# Editing a minibinder against a CesT family chaperone

The target is a Tir chaperone protein (CesT) family protein from Succinivibrio dextrinosolvens: MNYTELIDTFGNRIGIDGLAFSRQGSCSVSFDDDELIFELNGNRLFVISDIDIAEDESEALHRVMLEGNHFGHKTGFSCLGLDRRTGSYTLSRVFEGEIEIETFMKEIELFVRALRYWKQYLNGGTTEQKEEFSFSTNVIFP

The starting design is a minibinder of 66 residues: RRIRFAPSHFRIRYEVDDDGNPWFVITQKAYLEDDDDEEEVTVVVGRQPVEEAPDNPLLALIPASQ

Here is the predicted structure of the unmutated complex.
């Protein structure tokens, strides 16, 4: 399924009719206050969301984020980053090639769960790990 | 008095109507345009009763009453 068909089908699965990329190749869907931006660029689909403004950039925080990025351990195979244009920590995911709707739905669920985990972590939530999310990203390395 | 939809900006929220029934409400960003001005507005473009919504992991992530 190409990305134009994929995004339309994705919208229908969550009750949105007419979800489509703009002329600039983007669209957004917010699940309550969690905004996901979808960007079509060449043969790739990017999913991006802001986590929080990066006001205090402690070394300890960045070490936790780097550990979380390791093999997608705490990110559902998405990437934590820092967007210099907005000054925000971000979560992003890149898709390449064809993807089936059921796989895409699962990957977006993982993205939203990871996004909420890191929003809570960065916004003064407890440093306790969310076991629920860690189980969803546990991968047996070969 | 023209309304121009921002075709790429949707939101889904959990809302309770006046009778206490829960809904997933879909809104879309739009612009109400006059001659020289435009005003950003949010328009309800769909709604689905929570009890009739598909069992969907993404919809389950939208805050519901607990």
């Amino acid at each position: 399924m190409n990305y134009t068909e994929l995004i339309d089908t994705f919208g229908n699965r969550i009750g949105i009719d007419g979800l489509a990329f703009s002329r600039q190749g983007s669209c957004s869907v917010s699940f309550d206050d969690d905004e996901l931006i979808f960007e079509l660029n060449g043969n790739r689909l990017f999913v991006i969301s802001d986590i929080d403004i990066a006001e205090d950039e402690s070394e300890a925080l960045h070490r936790v984020m780097l550990e979380g990025n390791h093999f997608g351990h705490k990110t559902g195979f998405s990437c934590l980053g820092l967007d210099r244009r907005t000054g925000s920590y971000t979560l992003s995911r890149v898709f390449e090639g064809e993807i089936e709707i059921e796989t895409f739905m699962k990957e977006i669920e993982l993205f939203v769960r990871a996004l909420r985990y890191w929003k809570q972590y960065l916004n003064g939530g407890t440093t306790e790990q969310k076991e629920e999310f860690s189980f969803s990203t546990n991968v047996i390395f070969p | 008095r023209r309304i121009r939809f921002a075709p790429s900006h949707f939101r889904i929220r959990y809302e309770v109507d006046d009778d206490g029934n829960p809904w997933f409400v879909i809104t879309q960003k739009a612009y109400l345009e006059d001659d020289d001005d435009e005003e950003e507005v949010t328009v309800v473009v769909g709604r689905q009763p929570v009890e009739e919504a598909p069992d969907n992991p993404l919809l389950a992530l939208i805050p519901a009453s607990q």

The site on the target has three parts: a strand from Ser26 to Phe31, followed by the acidic Asp32 and Asp33; a stretch from Phe10 to Leu19, where a helix runs into a loop; and a helical face from Met105 to Arg116. The binder's second strand pairs with the target's strand through backbone hydrogen bonds, while the binder's helix lies against the helical face.

All structures here are computed, and each outcome comes from comparing predicted interfaces, not from measurement. Each variant is built on, and compared with, the best design so far, called the reference.

## The paired strand and the neighboring helix

Is I62E a gain-of-affinity edit? No, it reduces predicted affinity, and the starting design remains the reference. Ile62, in the binder's helix, rests against the target's Phe31. Glutamate gives up that contact and makes a hydrogen bond, involving the backbone, with the target's Arg116, while the binder's Leu61 loses a similar bond. A charged side chain is probably a poor replacement for a hydrophobic one beside an aromatic ring.

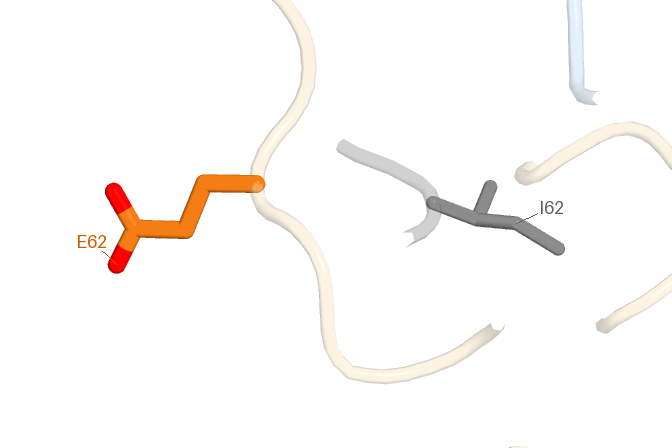
I62E is shown with the old binder laid onto the new pose, the old side chain gray and the new one orange; target residues, blue in close-ups, are too distant to be drawn here. The close-ups each come from a single predicted structure, whose polar contacts are dashed; a bond that most other predictions lack is treated as absent in the text.

Put plainly, does R11Y+I12S help or harm binding? It harms predicted binding severely. On the binder's second strand, Arg11 touches the target's Ser30, hydrogen-bonds to the backbone of Asp32 and forms a salt bridge with Asp33. The binder's Ile12 nestles against the target's Ile14 and Ile16. With both replaced, the binder cannot be placed reliably on the target, so there are no new contacts to read, and this variant alone cannot divide the blame.

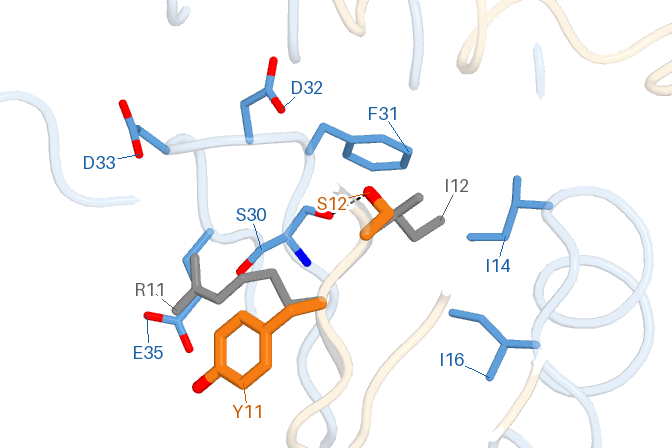
R11Y+I12S is shown with target residues including Ile14, Ile16, Ser30, Asp32 and Asp33.

Does I12M improve binding, or is it a liability? It is predicted to be a liability. Methionine keeps isoleucine's contacts with the target's Ile14 and Ile16, along with the backbone bonds to Ser30 and Asp32. Farther off, the binder's Ile62 loses the target's Phe31, and the binder's Leu61 picks up the target's Glu109. A flexible side chain may fit less snugly here than isoleucine, whose branched shape also suits a strand.

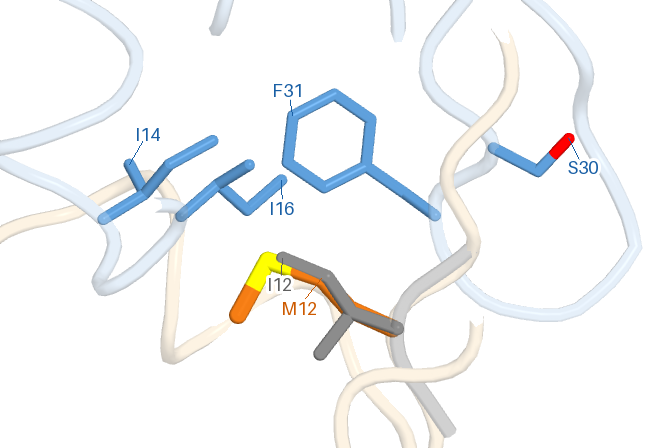
I12M appears beside the target's Ile14, Ile16, Ser30 and Phe31.

What happens to binding in the P57H+P63W variant? It is expected to go down. Both edits lie in the binder's helix. His57 meets the target's Glu109 as proline does, and neither residue at binder position 63 has a steady target contact. Elsewhere, the binder's Ser8 loses its hydrogen bond to the backbone of the target's Ala20, though other contacts appear. These shifts do not clearly explain the drop or tie it to either edit.

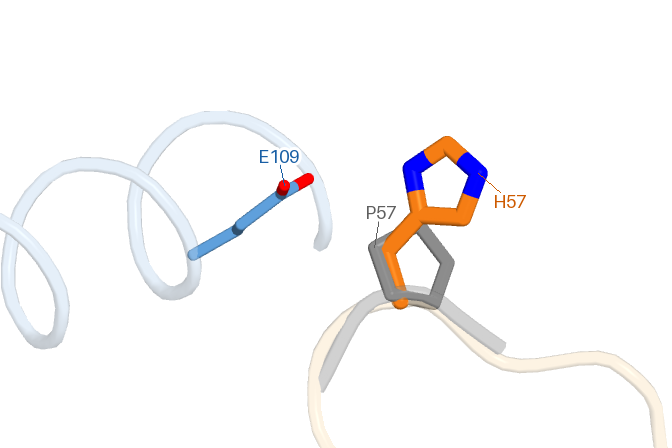
The P57H edit is shown with the target's Glu109.

Suppose someone claims that F10L binds better than the reference: do the predictions agree? They disagree; it comes out worse. The binder's Phe10, on the paired strand, lies against the target's Ile16 and Leu19. Leucine preserves the backbone bonds to the target's Ser28 and Ser30 and still meets Ile16, but no longer reaches Leu19. The larger ring seems better able to span this hydrophobic patch.

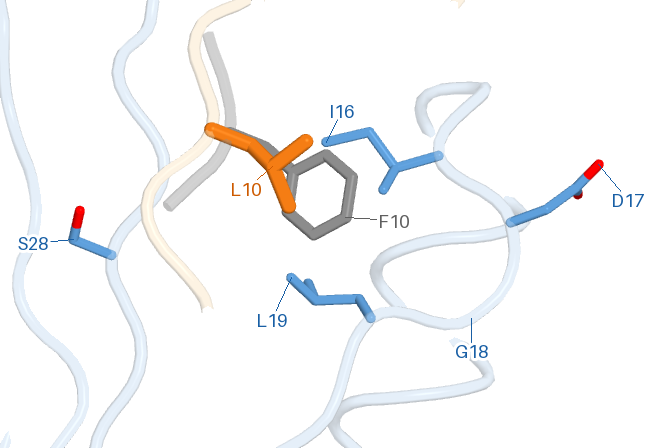
F10L is shown with the target's loop from Ile16 to Leu19 and its Ser28.

## The far end of the binder's helix

Does P63L bring a gain in affinity? Yes, predicted affinity improves, and this variant becomes the reference. Neither proline nor leucine at this helix position touches the target steadily, so direct contacts do not explain the gain. Proline lacks the backbone hydrogen used in helical bonding, and replacing it may steady the helix. If tryptophan offers the same benefit in P57H+P63W, its bulk or the accompanying edit could outweigh it.

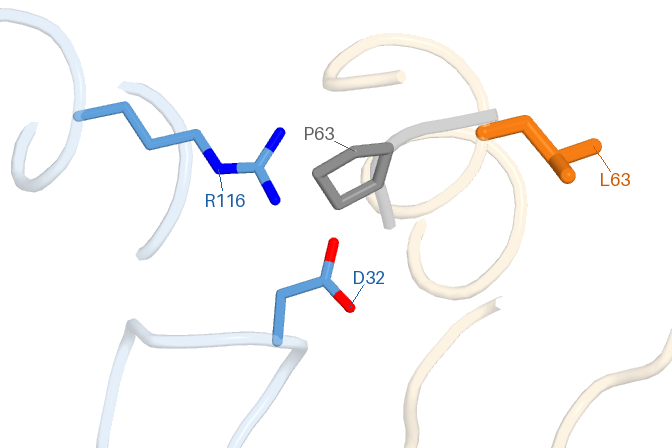
P63L appears with the target's Asp32 and Arg116.

Does S65Y help binding or hurt it? It hurts, according to the prediction. In the reference, Ser65 at the end of the binder's helix hydrogen-bonds to the target's Asp32. Tyrosine drops that bond and leans on the target's Arg116 instead. Both side chains carry a hydroxyl, but serine's short reach appears to place it better for the acidic partner.

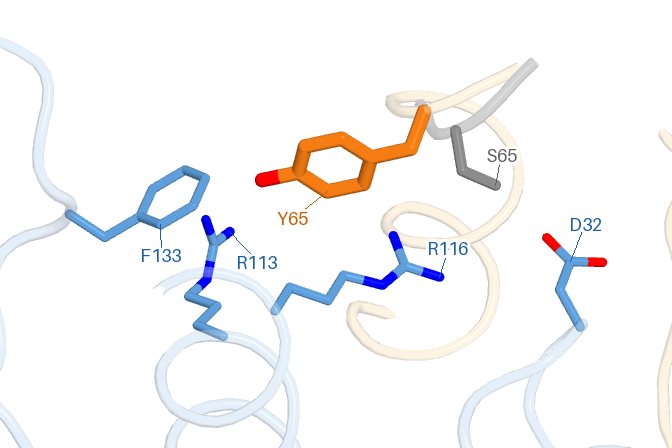
S65Y is shown with the target's Asp32, Arg113, Arg116 and Phe133.

## Around the target's Ile14 and helical face

Is I12S an improvement or a liability? It is a major liability in the prediction. Isoleucine on the binder's paired strand covers the target's Ile14 and Ile16, whereas the serine variant has no dependable modelled position on the target. A small polar side chain presumably cannot replace that hydrophobic packing. This edit could therefore account for the result of R11Y+I12S, although the effect of R11Y alone remains unknown.

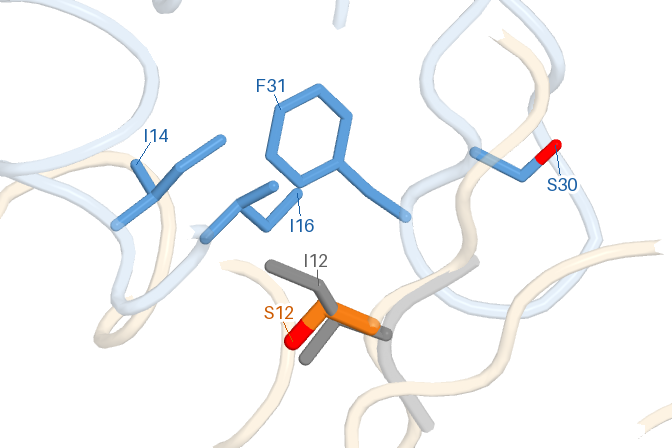
I12S is shown with the target's Ile14, Ile16, Ser30 and Phe31.

Where does binding go with H9Y+N56H? It is predicted to fall. The binder's His9, on the paired strand, hydrogen-bonds to the target's Ser28, which tyrosine merely rests against. The binder's Asn56, just before its helix, bonds to the backbone of the target's Arg13, whereas histidine contacts the target's Met105. Each edit trades a hydrogen bond for packing, and either trade could be the costly one.

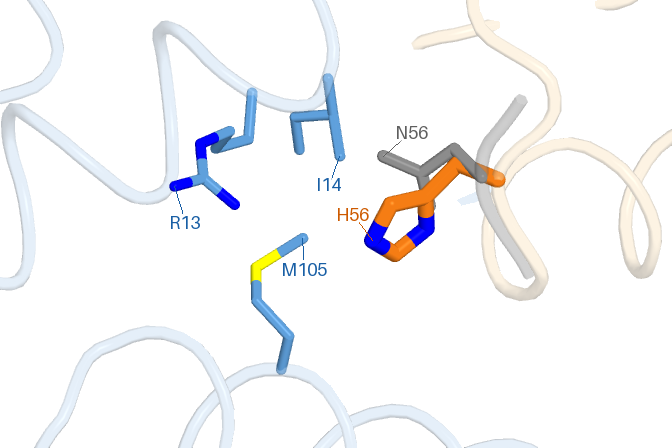
The N56H edit appears with the target's Arg13, Ile14 and Met105.

Would it be fair to call L61V+S65I a better binder than the reference? No, its modelled binding is weaker. In the binder's helix, Leu61 contacts the target's Val112 and Arg113 and has a backbone hydrogen bond with Arg116. The shorter valine keeps Arg113 and gains Glu109, but loses the others. The binder's Ile65 has no hydroxyl to continue serine's bond to the target's Asp32. Both new side chains also branch close to the backbone, which helices tend to dislike, so either edit may contribute.

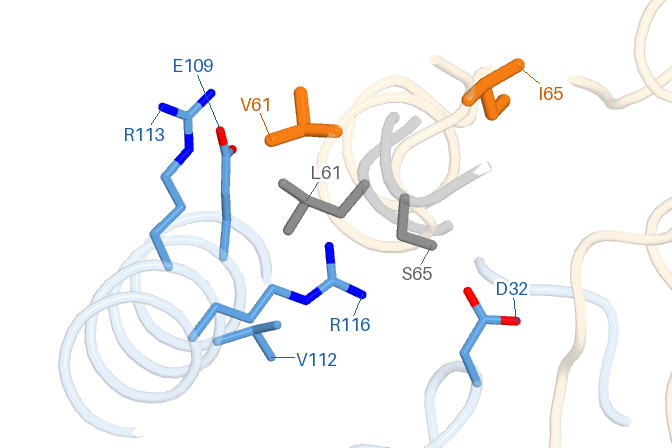
L61V+S65I is shown with the target's Asp32, Glu109, Val112, Arg113 and Arg116.

Does I12A raise affinity? No, computed affinity falls sharply. Alanine retains the strand's backbone bonds to the target's Ser30 and Asp32, but loses isoleucine's contacts with the target's Ile14 and Ile16. Strand pairing alone is apparently not enough. Together with the serine and methionine variants, this suggests that binder position 12 needs hydrophobic bulk first and a suitable shape second.

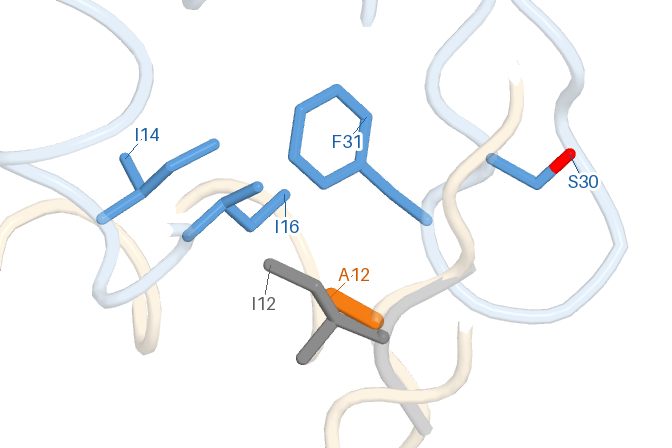
I12A appears beside the target's Ile14, Ile16, Ser30 and Phe31.

In plain terms, is L58K+Q66H helpful or harmful? It is very harmful to predicted binding. Leu58, in the binder's helix, sits in a largely hydrophobic pocket formed by the target's Phe10, Ile14, Phe31, Met105, Ile108, Glu109 and Val112. Lysine keeps only Ile14. At the binder's tail, histidine loses the hydrogen bond that Gln66 makes to the target's Asp32. Putting a charge at the pocket is a plausible cause, but the two edits are not tested separately.

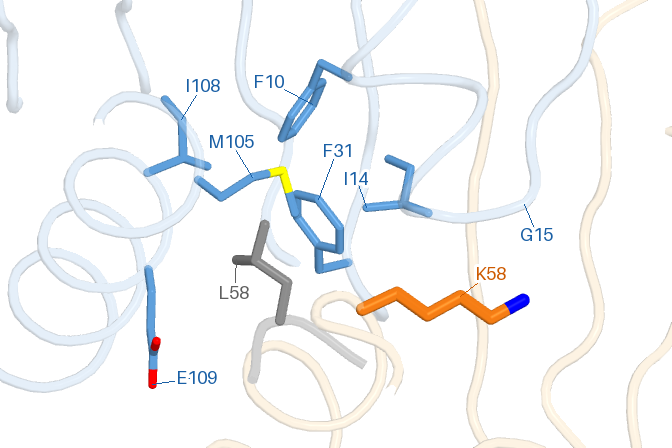
The L58K edit is shown with target residues including Phe10, Ile14, Phe31, Met105 and Ile108.

## Along the edges of the interface

Does R13Y improve binding, or set it back? Neither; it is predicted to be about neutral and is not kept. The binder's Arg13, on the paired strand, forms salt bridges with the target's Asp32 and Asp33 in the starting design, but in the current reference it only grazes Asp32. Tyrosine does the same, so there seems to be little to lose or gain.

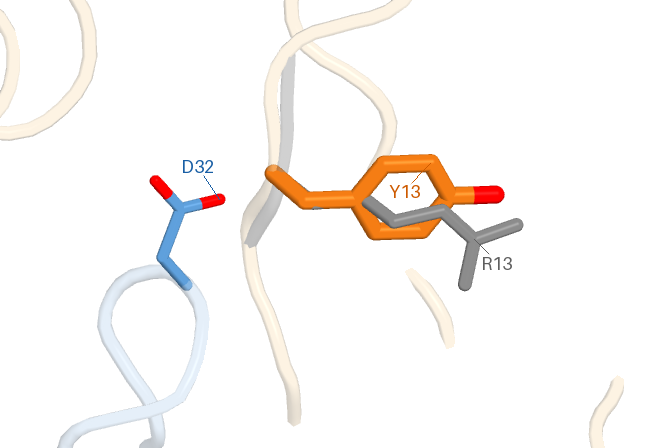
R13Y is shown with the target's Asp32.

What does I26L do to binding? Binding is expected to stay put, and the reference keeps isoleucine. From the binder's third strand, Ile26 touches the target's Gly15, while leucine touches the neighboring Ile16. The side chains are alike in size and hydrophobicity, and one contact with this loop appears about as useful as the other.

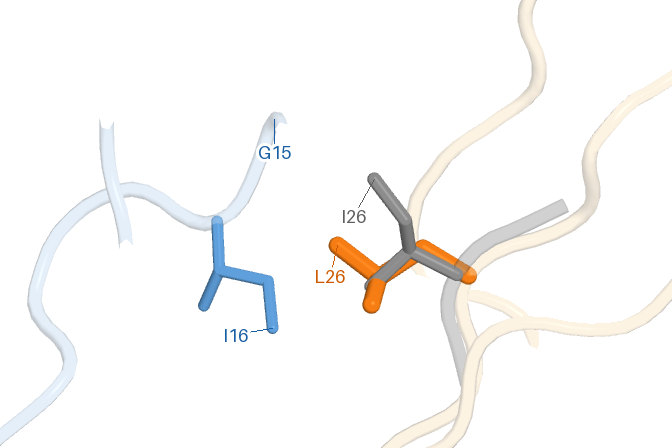
I26L appears with the target's Gly15 and Ile16.

Suppose the claim is that H9A+P54A outperforms the reference: do the predictions agree? They agree, and both edits are carried forward. Alanine at binder position 9 gives up histidine's hydrogen bond to the target's Ser28 and only brushes it. Binder position 54, in a loop, has no lasting target contact before or after. Elsewhere, the binder's Gln48 gains a hydrogen bond to the backbone of the target's Ile14, and the binder's Leu59 settles against that same residue. The benefit may thus be indirect, and neither edit can take sole credit.

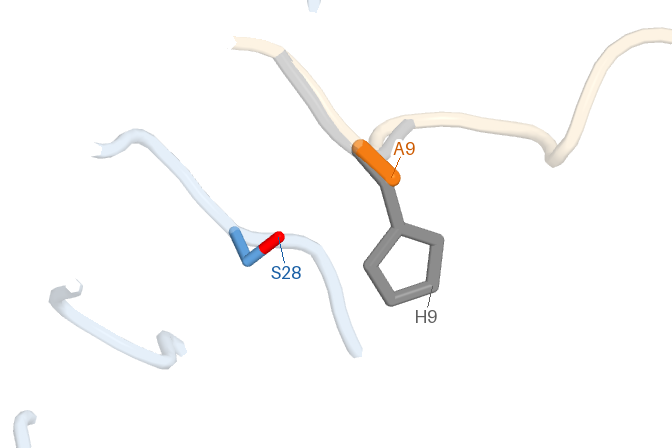
The H9A edit is shown with the target's Ser28.

## The start of the binder's helix and its fourth strand

Is L58F+L59F a route to higher affinity? No, it lowers predicted affinity. In the pocket, the binder's Phe58 gains the target's Ile14 and Met105 but loses Val112. The binder's Phe59 touches the target's Ile14 as leucine does, while the hydrogen bond from the binder's Gln48 disappears. The added bulk may disturb how the helix sits, though it is unclear which ring matters.

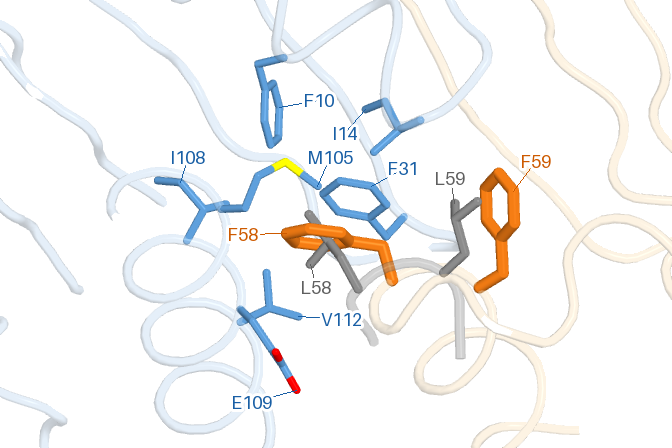
L58F+L59F is shown with target residues including Phe10, Ile14, Phe31, Met105 and Val112.

Does P57L help or harm? It harms modelled binding. Leucine keeps proline's contact with the target's Glu109, but the binder's Ser8 and Gln48 lose their hydrogen bonds to the target's backbone at Ala20 and Ile14, respectively. Proline is often comfortable at the start of a helix, and here it may help set the binder's shape. That reading also fits the variant containing P57H.

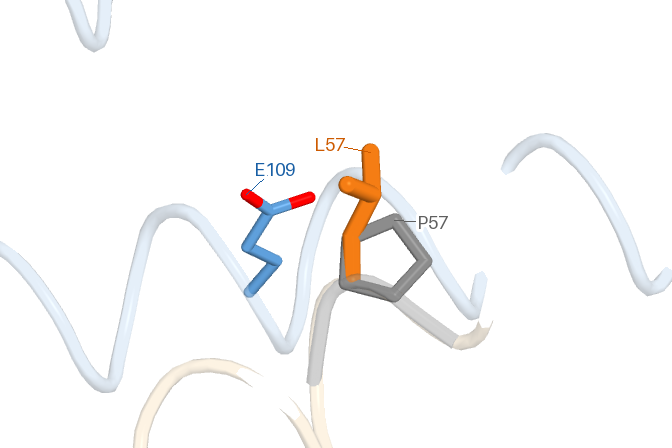
P57L appears with the target's Glu109.

Is T42E an asset or a liability? It is an asset: predicted binding improves, and the variant becomes the reference. Position 42 lies on the binder's fourth strand, where neither threonine nor glutamate keeps a steady contact with the target. The edit adds a negative charge, but the contacts offer no explanation for the gain.

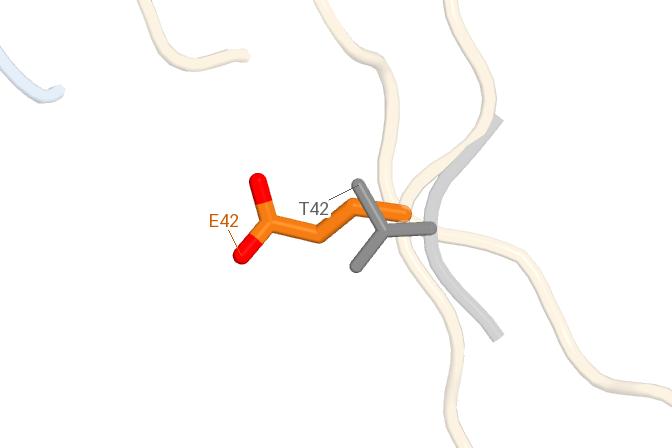
T42E is shown with no target residue near enough to be drawn.

## The interface as a whole

The best design overall carries H9A+T42E+P54A+P63L: RRIRFAPSAFRIRYEVDDDGNPWFVITQKAYLEDDDDEEEVEVVVGRQPVEEAADNPLLALILASQ

It is predicted to bind far better than the starting design, and its interface is modelled with confidence.

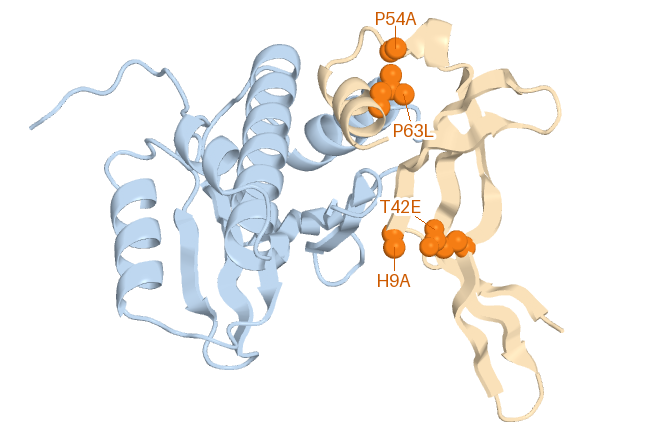
The whole final complex is shown with the target pale blue, the binder pale orange and the side chains that differ from the start as orange spheres.

The predictions favor a binder that pairs a strand with the target's Ser28, Ser30 and Asp32 and backs that pairing with hydrophobic side chains. Binder position 12 does best with isoleucine against the target's Ile14 and Ile16, and position 10 with a phenylalanine that reaches the target's Leu19. In the binder's helix, the favored arrangement has proline at 57, leucine at 58 in the hydrophobic pocket, leucine at 61 against the target's Val112 and Arg113, isoleucine at 62 on the target's Phe31, and a small hydrogen-bonding serine at 65. The evidence for positions 58 and 61 comes only from paired edits.

The predicted gains come from positions with little or no direct contact, with the hydrophobic anchors left intact. What the predictions discourage is shrinking those anchors, making them polar or charged, and trading the hydrogen bond at binder position 65 for bulk. Above all, they disfavor a small side chain at binder position 12.